Editing an antibody against a formylmethanofuran dehydrogenase subunit E domain protein

The target is a formylmethanofuran dehydrogenase subunit E domain-containing protein from Eubacteriales.

Target sequence: MIQEKVVIRDKNDIIEITYNDILKYHGREMIGGAALAFKIMLMTFPKLSDEIPQRGKFSFYSGIGKNGKGIIDAAEMVMRVKTYGNLELDMDYSNDKMGQEAPGGGRYYFEIGYDGKLIKLYLKEGIIPTEFINYSKLSHKCKAENIDMRIEDKEKLLSLRKELASSIMASKPEELFVIVK

Starting antibody Fv, with its heavy chain (HC) and light chain (LC) each numbered sequentially: VH: EVQLQESGPSLVKPSQTLSLTCSVTGDSVTRKPWSWIRKFPGNKLEYMGYIDHDGKAKYHPSLKSRISITRDTSKNQYYLQLNSVTTEDTATYYCASRNGRVWGAGTTVTVSS VL: DIVLTQSPATLSVTPGDSVSLSCRASQSVNGLLHWYQQKSHESPRLLIKYEDILASGIPSRFSGSGSGTDFTLSINSVETEDFGMYFCQQTPKSPFTFGGGTKLEIK

Predicted starting complex, target first:
Amino acid sequence: MIQEKVVIRDKNDIIEITYNDILKYHGREMIGGAALAFKIMLMTFPKLSDEIPQRGKFSFYSGIGKNGKGIIDAAEMVMRVKTYGNLELDMDYSNDKMGQEAPGGGRYYFEIGYDGKLIKLYLKEGIIPTEFINYSKLSHKCKAENIDMRIEDKEKLLSLRKELASSIMASKPEELFVIVK
Amino acid sequence: EVQLQESGPSLVKPSQTLSLTCSVTGDSVTRKPWSWIRKFPGNKLEYMGYIDHDGKAKYHPSLKSRISITRDTSKNQYYLQLNSVTTEDTATYYCASRNGRVWGAGTTVTVSS
Amino acid sequence: DIVLTQSPATLSVTPGDSVSLSCRASQSVNGLLHWYQQKSHESPRLLIKYEDILASGIPSRFSGSGSGTDFTLSINSVETEDFGMYFCQQTPKSPFTFGGGTKLEIK
């Protein structure tokens, strides 16, 4: 099977990055978010640049705030947007209400920029299963209240995270996202 | 390397329009969102609004009827226009990147008859 | 509007002291809370973005921490250049609002 990769330039070096490379950086917790960000970059890099894009010229906006740690880590690992000060995090995208609501608040709406060009996109409805949303909300609530999740609920959430990541990685980016005109 | 500089009048009469210019060097006015913030006497800060990459502006709701933020890409400048000012609009006005990482030096505007 | 309440209003310290400045939000801001310093006759300078991310060029004696509504800016071993005003700001909900500020002054 041919493994998908995103390609970037870091000064004079060409770097190829797979989803598994991102997981080596992020870890194994928020792997669905990491998969979403990987698919965003896979879809958008060819649309943003005719050449291999250069690190440092990217910007990234996420509508799910700081709770999207897998998305943030993926964007940082590939594009260095946090390092270069070009990361924006928001949860109040009140004008358009595009994208499915995220379990921790905000919406799955993103903007990715490169060298003066900007792509706005959002996740299609139904990509994030209701059962995953419910268990993720429980996890966020437990963390906010400093309570331990039940072991059965932790095991279910772990399973749901793996299922979500597999589903996202099996999908073409065009099946996941809508580009805003 | 990125520098922002405000310019405009230091004194404006009540009911007139306050117009300020922010000149951007070291970056493009189209590359990121740019904002206006003001500080009132007594050290109170207010975020007035911003203009995004594609030239659309977003405004503080309390200012919505009398504020305009625009840009001129050929001059690499963006502008604040505040209509129907009162003495309560007396403040130091700053231009800044929306992410707060770069600020101009600020310009003090007094609204007085 | 999200109200940010900063305390204390004034904090008098001797250089070398370690201090903590408080910012409390009227509702959760999901860690989208930022800290600025403003010295007399200067523009604001970003210190901390998104609760705990140190801005470029800011000394490591500054750090941020917090939760959904309660946030802290810490300065470990205050230096004479640190005296001035400190403001918090939230950005998850328009209008973006600032706290009333804490003045850090020499004892």

Every structure and every change in binding described here is a computer prediction, with no lab measurement behind it.

The first step puts asparagine in place of HC Arg98, and the result is expected to be a much weaker binder. The arginine only grazes the target's Tyr61 and Glu88, yet with asparagine the antibody can no longer be placed reliably on the target. Such faint contacts do not explain the loss. The starting design remains the template, the best design so far and the base for the next edit.

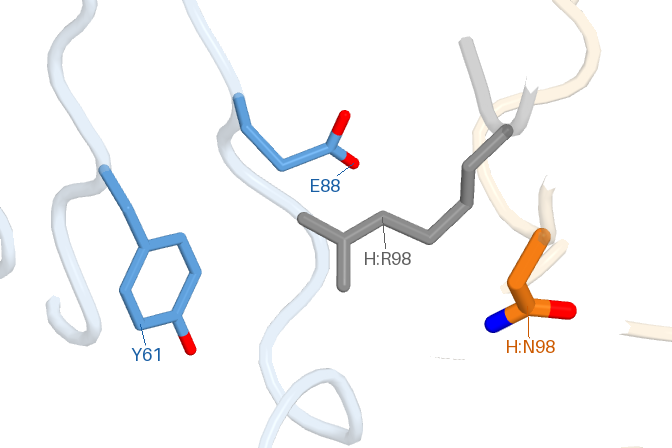
Asparagine (orange) in place of HC Arg98 (gray), with the target's Tyr61 and Glu88 in blue. Dashes in these pictures mark polar contacts in a single prediction; only those that persist from model to model count as bonds in the text.

Tryptophan in place of LC Leu32 is also expected to make a far weaker binder. The leucine rests against the target's Leu89 and Asp90, while the variant has no dependable binding position. A double ring may be too bulky for this spot.

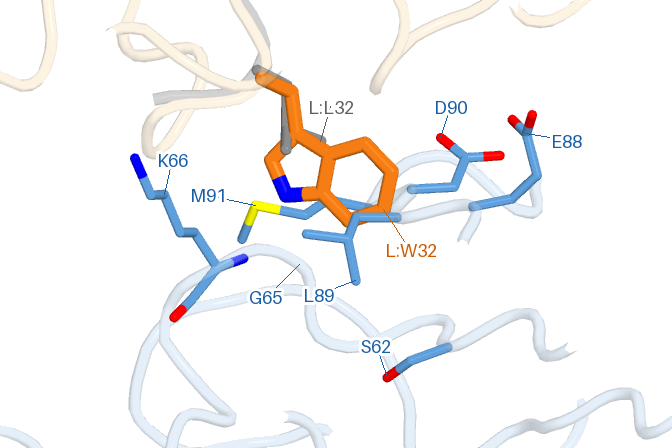
Tryptophan in place of LC Leu32, overlaid on the template's pose near the target's Leu89, Asp90 and Met91.

With tyrosine in place of LC Gly31, a much weaker binder is expected. The glycine just brushes the target's Lys66, and with tyrosine the modelled complex becomes uncertain. The loop may have no room for a side chain here, or it may need a backbone shape that glycine adopts most easily.

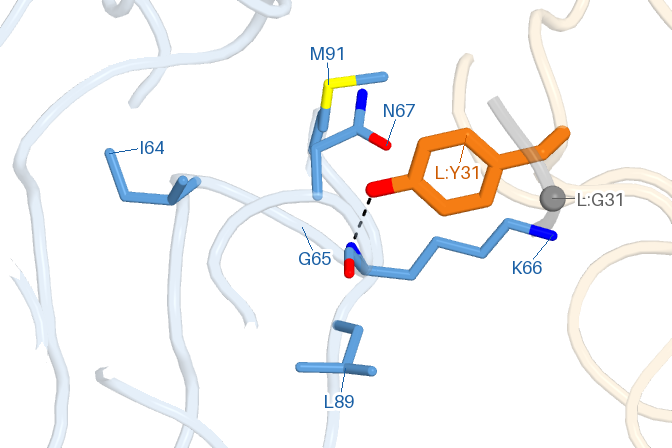
Tyrosine in place of LC Gly31, near the target's Gly65, Lys66 and Asn67.

The next step, arginine in place of LC Glu51, gives what is expected to be a far weaker binder. The glutamate forms a salt bridge with the target's Lys66. Arginine would set one positive charge against another, which may be why no convincing complex emerges.

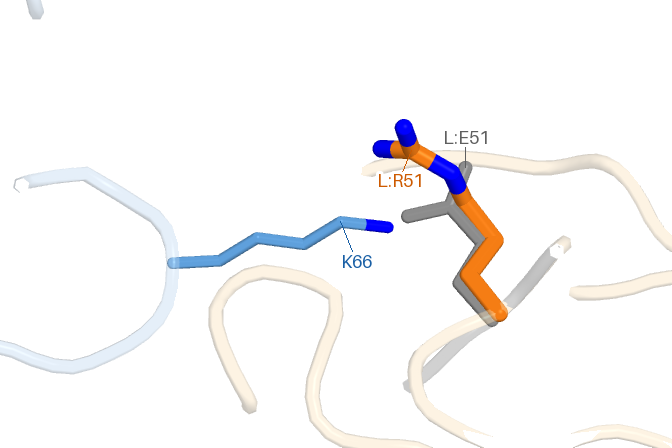
Arginine in place of LC Glu51, overlaid on the template's pose beside the target's Lys66.

Putting tryptophan in place of LC Tyr50 is expected to yield a much weaker binder. The tyrosine lies along a target strand, touching Glu88 and Leu89 and hydrogen bonding to the backbone of Leu87 and Leu89, while its own backbone bonds to the target's Lys66. The variant's placement is unreliable. Tryptophan is aromatic too, but it is larger and lacks the hydroxyl that probably ties this residue to the strand.

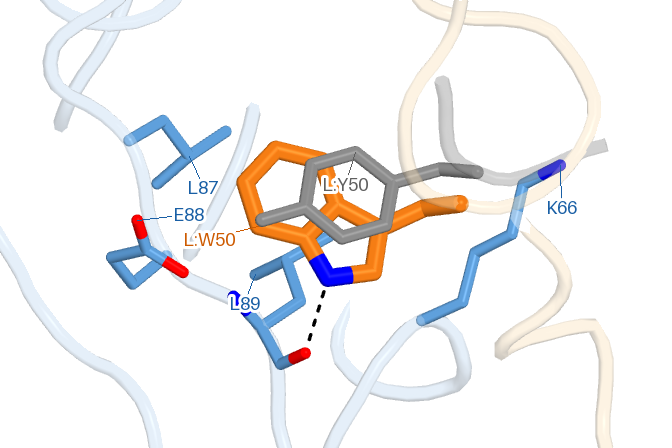
Tryptophan in place of LC Tyr50, with the target's Lys66, Leu87, Glu88 and Leu89.

With tryptophan in place of LC Ile53, the antibody is expected to be a stronger binder. Isoleucine leans only on Lys82, in a target helix. Tryptophan keeps that contact and also reaches the target's Ile72, Leu87 and Leu89. Its broad ring seems to cover a hydrophobic patch, spanning helix and strand, that the smaller side chain leaves unused. This design becomes the template.

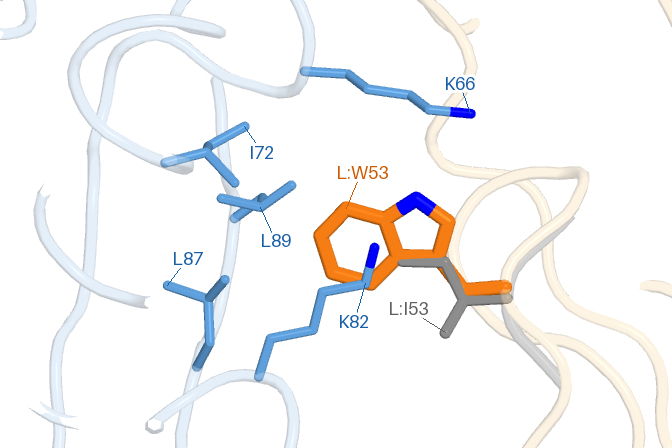
Tryptophan in place of LC Ile53, with the target's Ile72, Lys82, Leu87 and Leu89.

Lysine in place of HC Arg101 is expected to bind about as well as the new template. The arginine sits against Gly85 in a target loop, and the lysine hydrogen bonds to that residue's backbone. One long, positive side chain appears to stand in for the other, and the template keeps arginine.

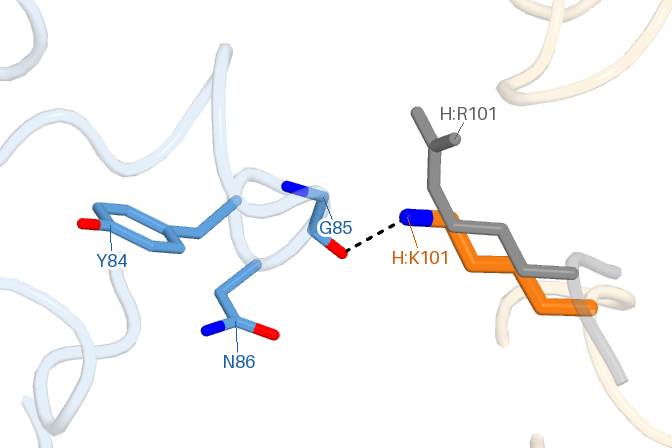
Lysine in place of HC Arg101, beside the target's Tyr84, Gly85 and Asn86.

Glutamate in place of LC Trp53 is expected to produce a weaker binder. It makes a salt bridge with the target's Lys82 but gives up the packing against Ile72, Leu87 and Leu89. New contacts appear elsewhere, including a salt bridge from HC Asp52 to the target's Lys120, but they apparently cannot make up for the uncovered hydrophobic patch. Tryptophan stays.

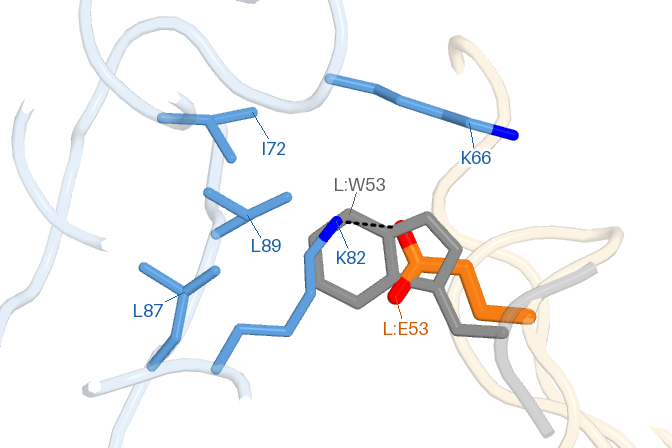
Glutamate in place of LC Trp53, with the target's Ile72, Lys82, Leu87 and Leu89.

When isoleucine goes in place of LC Tyr50, the expectation is a far weaker binder. In this template the tyrosine presses against the target's Lys66, Glu88 and Leu89 and still bonds to the backbone of Leu89. With isoleucine there is no trustworthy model of the complex. Since tryptophan fares badly here too, hydrophobic bulk alone seems a poor substitute for tyrosine's shape and hydroxyl.

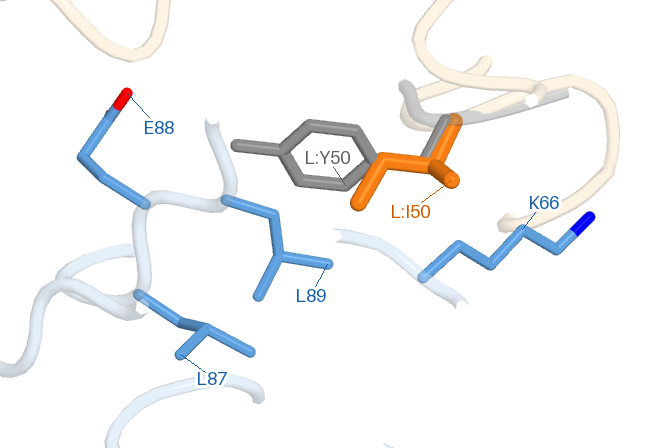
Isoleucine in place of LC Tyr50, with the target's Lys66, Leu87, Glu88 and Leu89.

Arginine in place of LC Leu32 is expected to make the antibody a much weaker binder. Leucine's fit against the target's Leu89 and Asp90 gives way to an uncertain arrangement, even though the aspartate might look like a partner for arginine. Together with the tryptophan result, this suggests a snug site suited to a medium-sized nonpolar side chain.

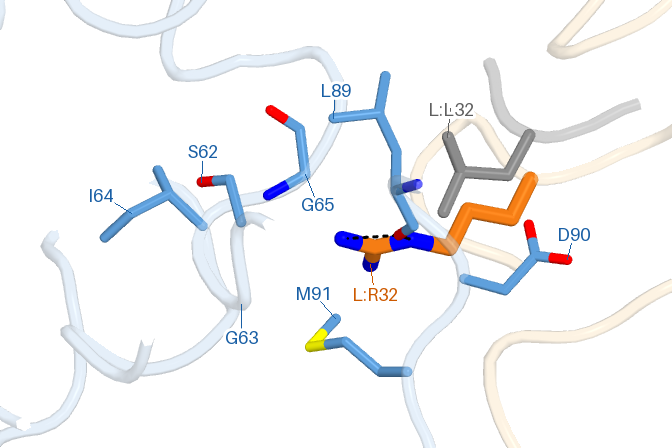
Arginine in place of LC Leu32, near the target's Leu89, Asp90 and Met91.

A step to tryptophan in place of LC Glu51 is expected to give a far weaker binder. The ring lies against the target's Lys66, but the salt bridge is gone. LC Trp53 also gains contact with Lys66 while losing the target's Ile72, and HC Asp52 ends up near the like charge of the target's Glu111. Both replacements for LC Glu51 remove its negative charge, which is probably what the position needs.

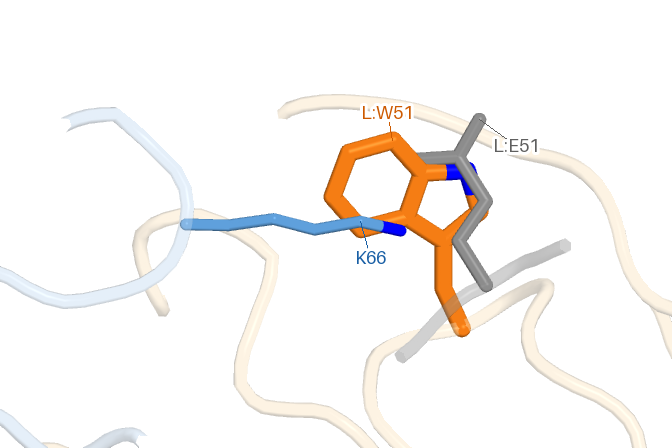
Tryptophan in place of LC Glu51, beside the target's Lys66.

Serine in place of HC Arg101 leaves the expected binding strength essentially unchanged. The short side chain loses arginine's contact with the target's Gly85 and finds no lasting partner, while HC Asn99 settles against the target's Glu88. With both lysine and serine tolerated, position 101 seems to contribute little. The edit is not carried forward.

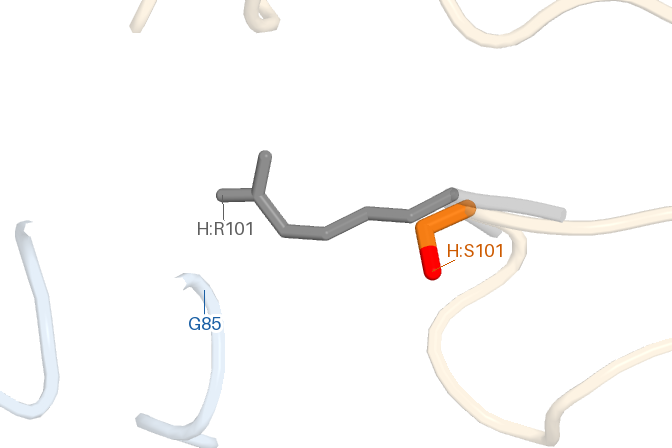
Serine in place of HC Arg101, beside the target's Gly85.

With alanine in place of LC Pro92, the design is expected to be a stronger binder. Proline only skims the target's Asp90, Met91 and Asp92, and alanine touches Met91 and Asp92 just as lightly. The clearer change is nearby, where LC Ser94 gains a hydrogen bond to the target's Asp92. Removing proline's rigid ring may let the loop position that serine better. The edit joins LC Trp53 in the template.

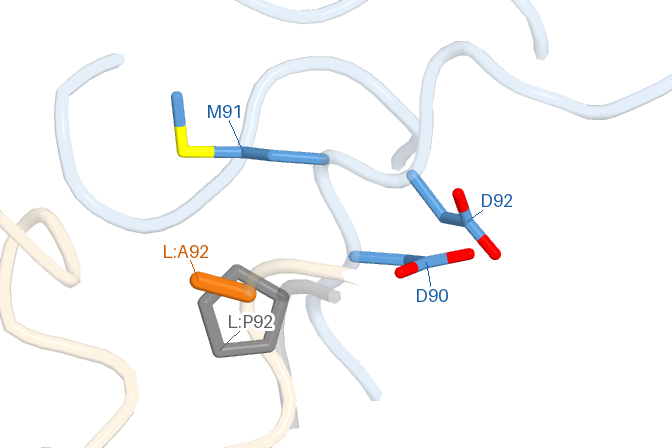
Alanine in place of LC Pro92, with the target's Asp90, Met91 and Asp92.

Isoleucine in place of LC Gly31 is expected to leave a much weaker binder. Glycine has only a glancing contact with the target's Lys66, yet the variant has no well-defined position on the target. A branched side chain does as poorly as the aromatic one, again suggesting tight space or a need for glycine's backbone freedom.

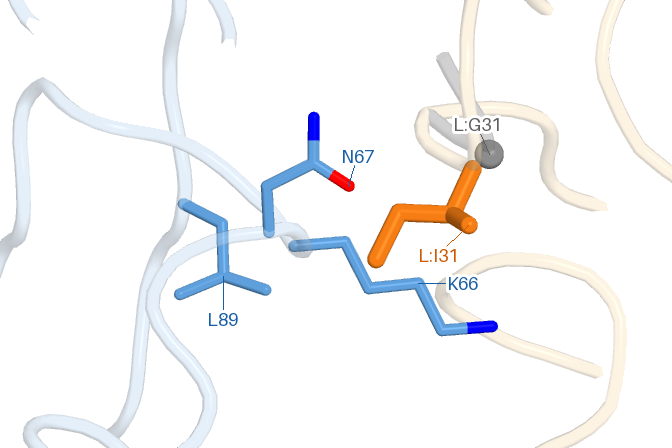
Isoleucine in place of LC Gly31, overlaid on the template's pose near the target's Lys66, Asn67 and Leu89.

Isoleucine in place of LC Trp53 restores the starting residue, and a weaker binder is expected. Tryptophan here touches the target's Lys66, Ile72, Lys82, Leu87 and Leu89, whereas isoleucine reaches only Lys82, and LC Tyr50 loses its packing against Lys66. HC Lys58 and HC Arg98 gain salt bridges to the target's Asp92 and Asp90, respectively. As with glutamate, new charge pairs do not seem to repay the lost packing, so the template keeps tryptophan.

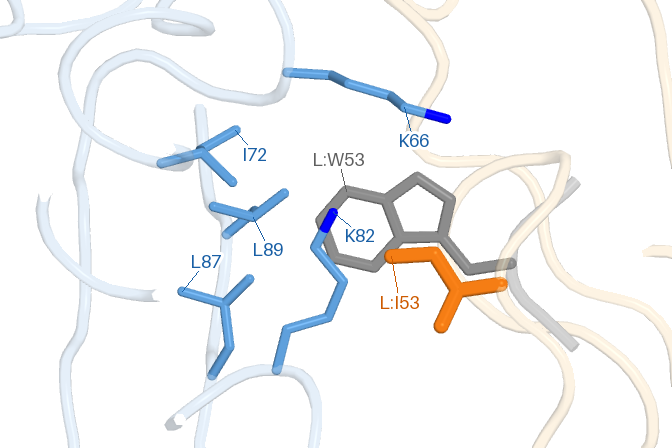
Isoleucine in place of LC Trp53, with the target's Lys66, Ile72, Lys82, Leu87 and Leu89.

The best design overall carries tryptophan in place of LC Ile53 and alanine in place of LC Pro92. It is expected to be a much stronger binder than the starting antibody, and its interface is predicted with confidence.

Final sequence: VH: EVQLQESGPSLVKPSQTLSLTCSVTGDSVTRKPWSWIRKFPGNKLEYMGYIDHDGKAKYHPSLKSRISITRDTSKNQYYLQLNSVTTEDTATYYCASRNGRVWGAGTTVTVSS VL: DIVLTQSPATLSVTPGDSVSLSCRASQSVNGLLHWYQQKSHESPRLLIKYEDWLASGIPSRFSGSGSGTDFTLSINSVETEDFGMYFCQQTAKSPFTFGGGTKLEIK

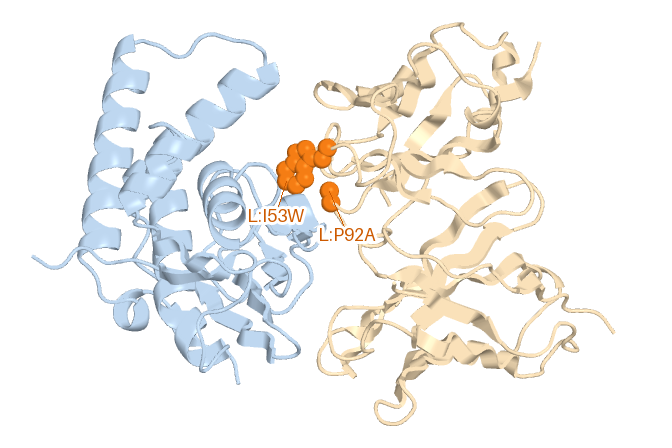
The whole final complex, with the target in pale blue, the antibody in pale orange, and LC Trp53 and LC Ala92 as orange spheres.

The predictions favor a binder whose light chain grips the target around Lys66 and the strand from Leu87 to Asp90. That means tyrosine at LC 50 to bond with the strand's backbone, leucine at LC 32 to fit against it, and a negative charge at LC 51 to pair with Lys66, as the unedited LC Asp52 also does. At LC 53 they favor a large aromatic ring over the patch formed by the target's Ile72, Leu87 and Leu89. Glycine is preferred at LC 31, and alanine over proline at LC 92.

On the heavy chain, the predictions favor keeping Arg98, which forms a salt bridge with the target's Glu88 in the final model, while HC 101 accepts lysine or serine. HC His53 and HC Asp54 meet the target's Leu118 and Lys120, but no edit tests their importance. The changes predicted to cost binding are added bulk at LC 31 or LC 32, losing the tyrosine at LC 50 or the charge at LC 51, and trading the broad packing at LC 53 for a smaller side chain, even one that makes a salt bridge.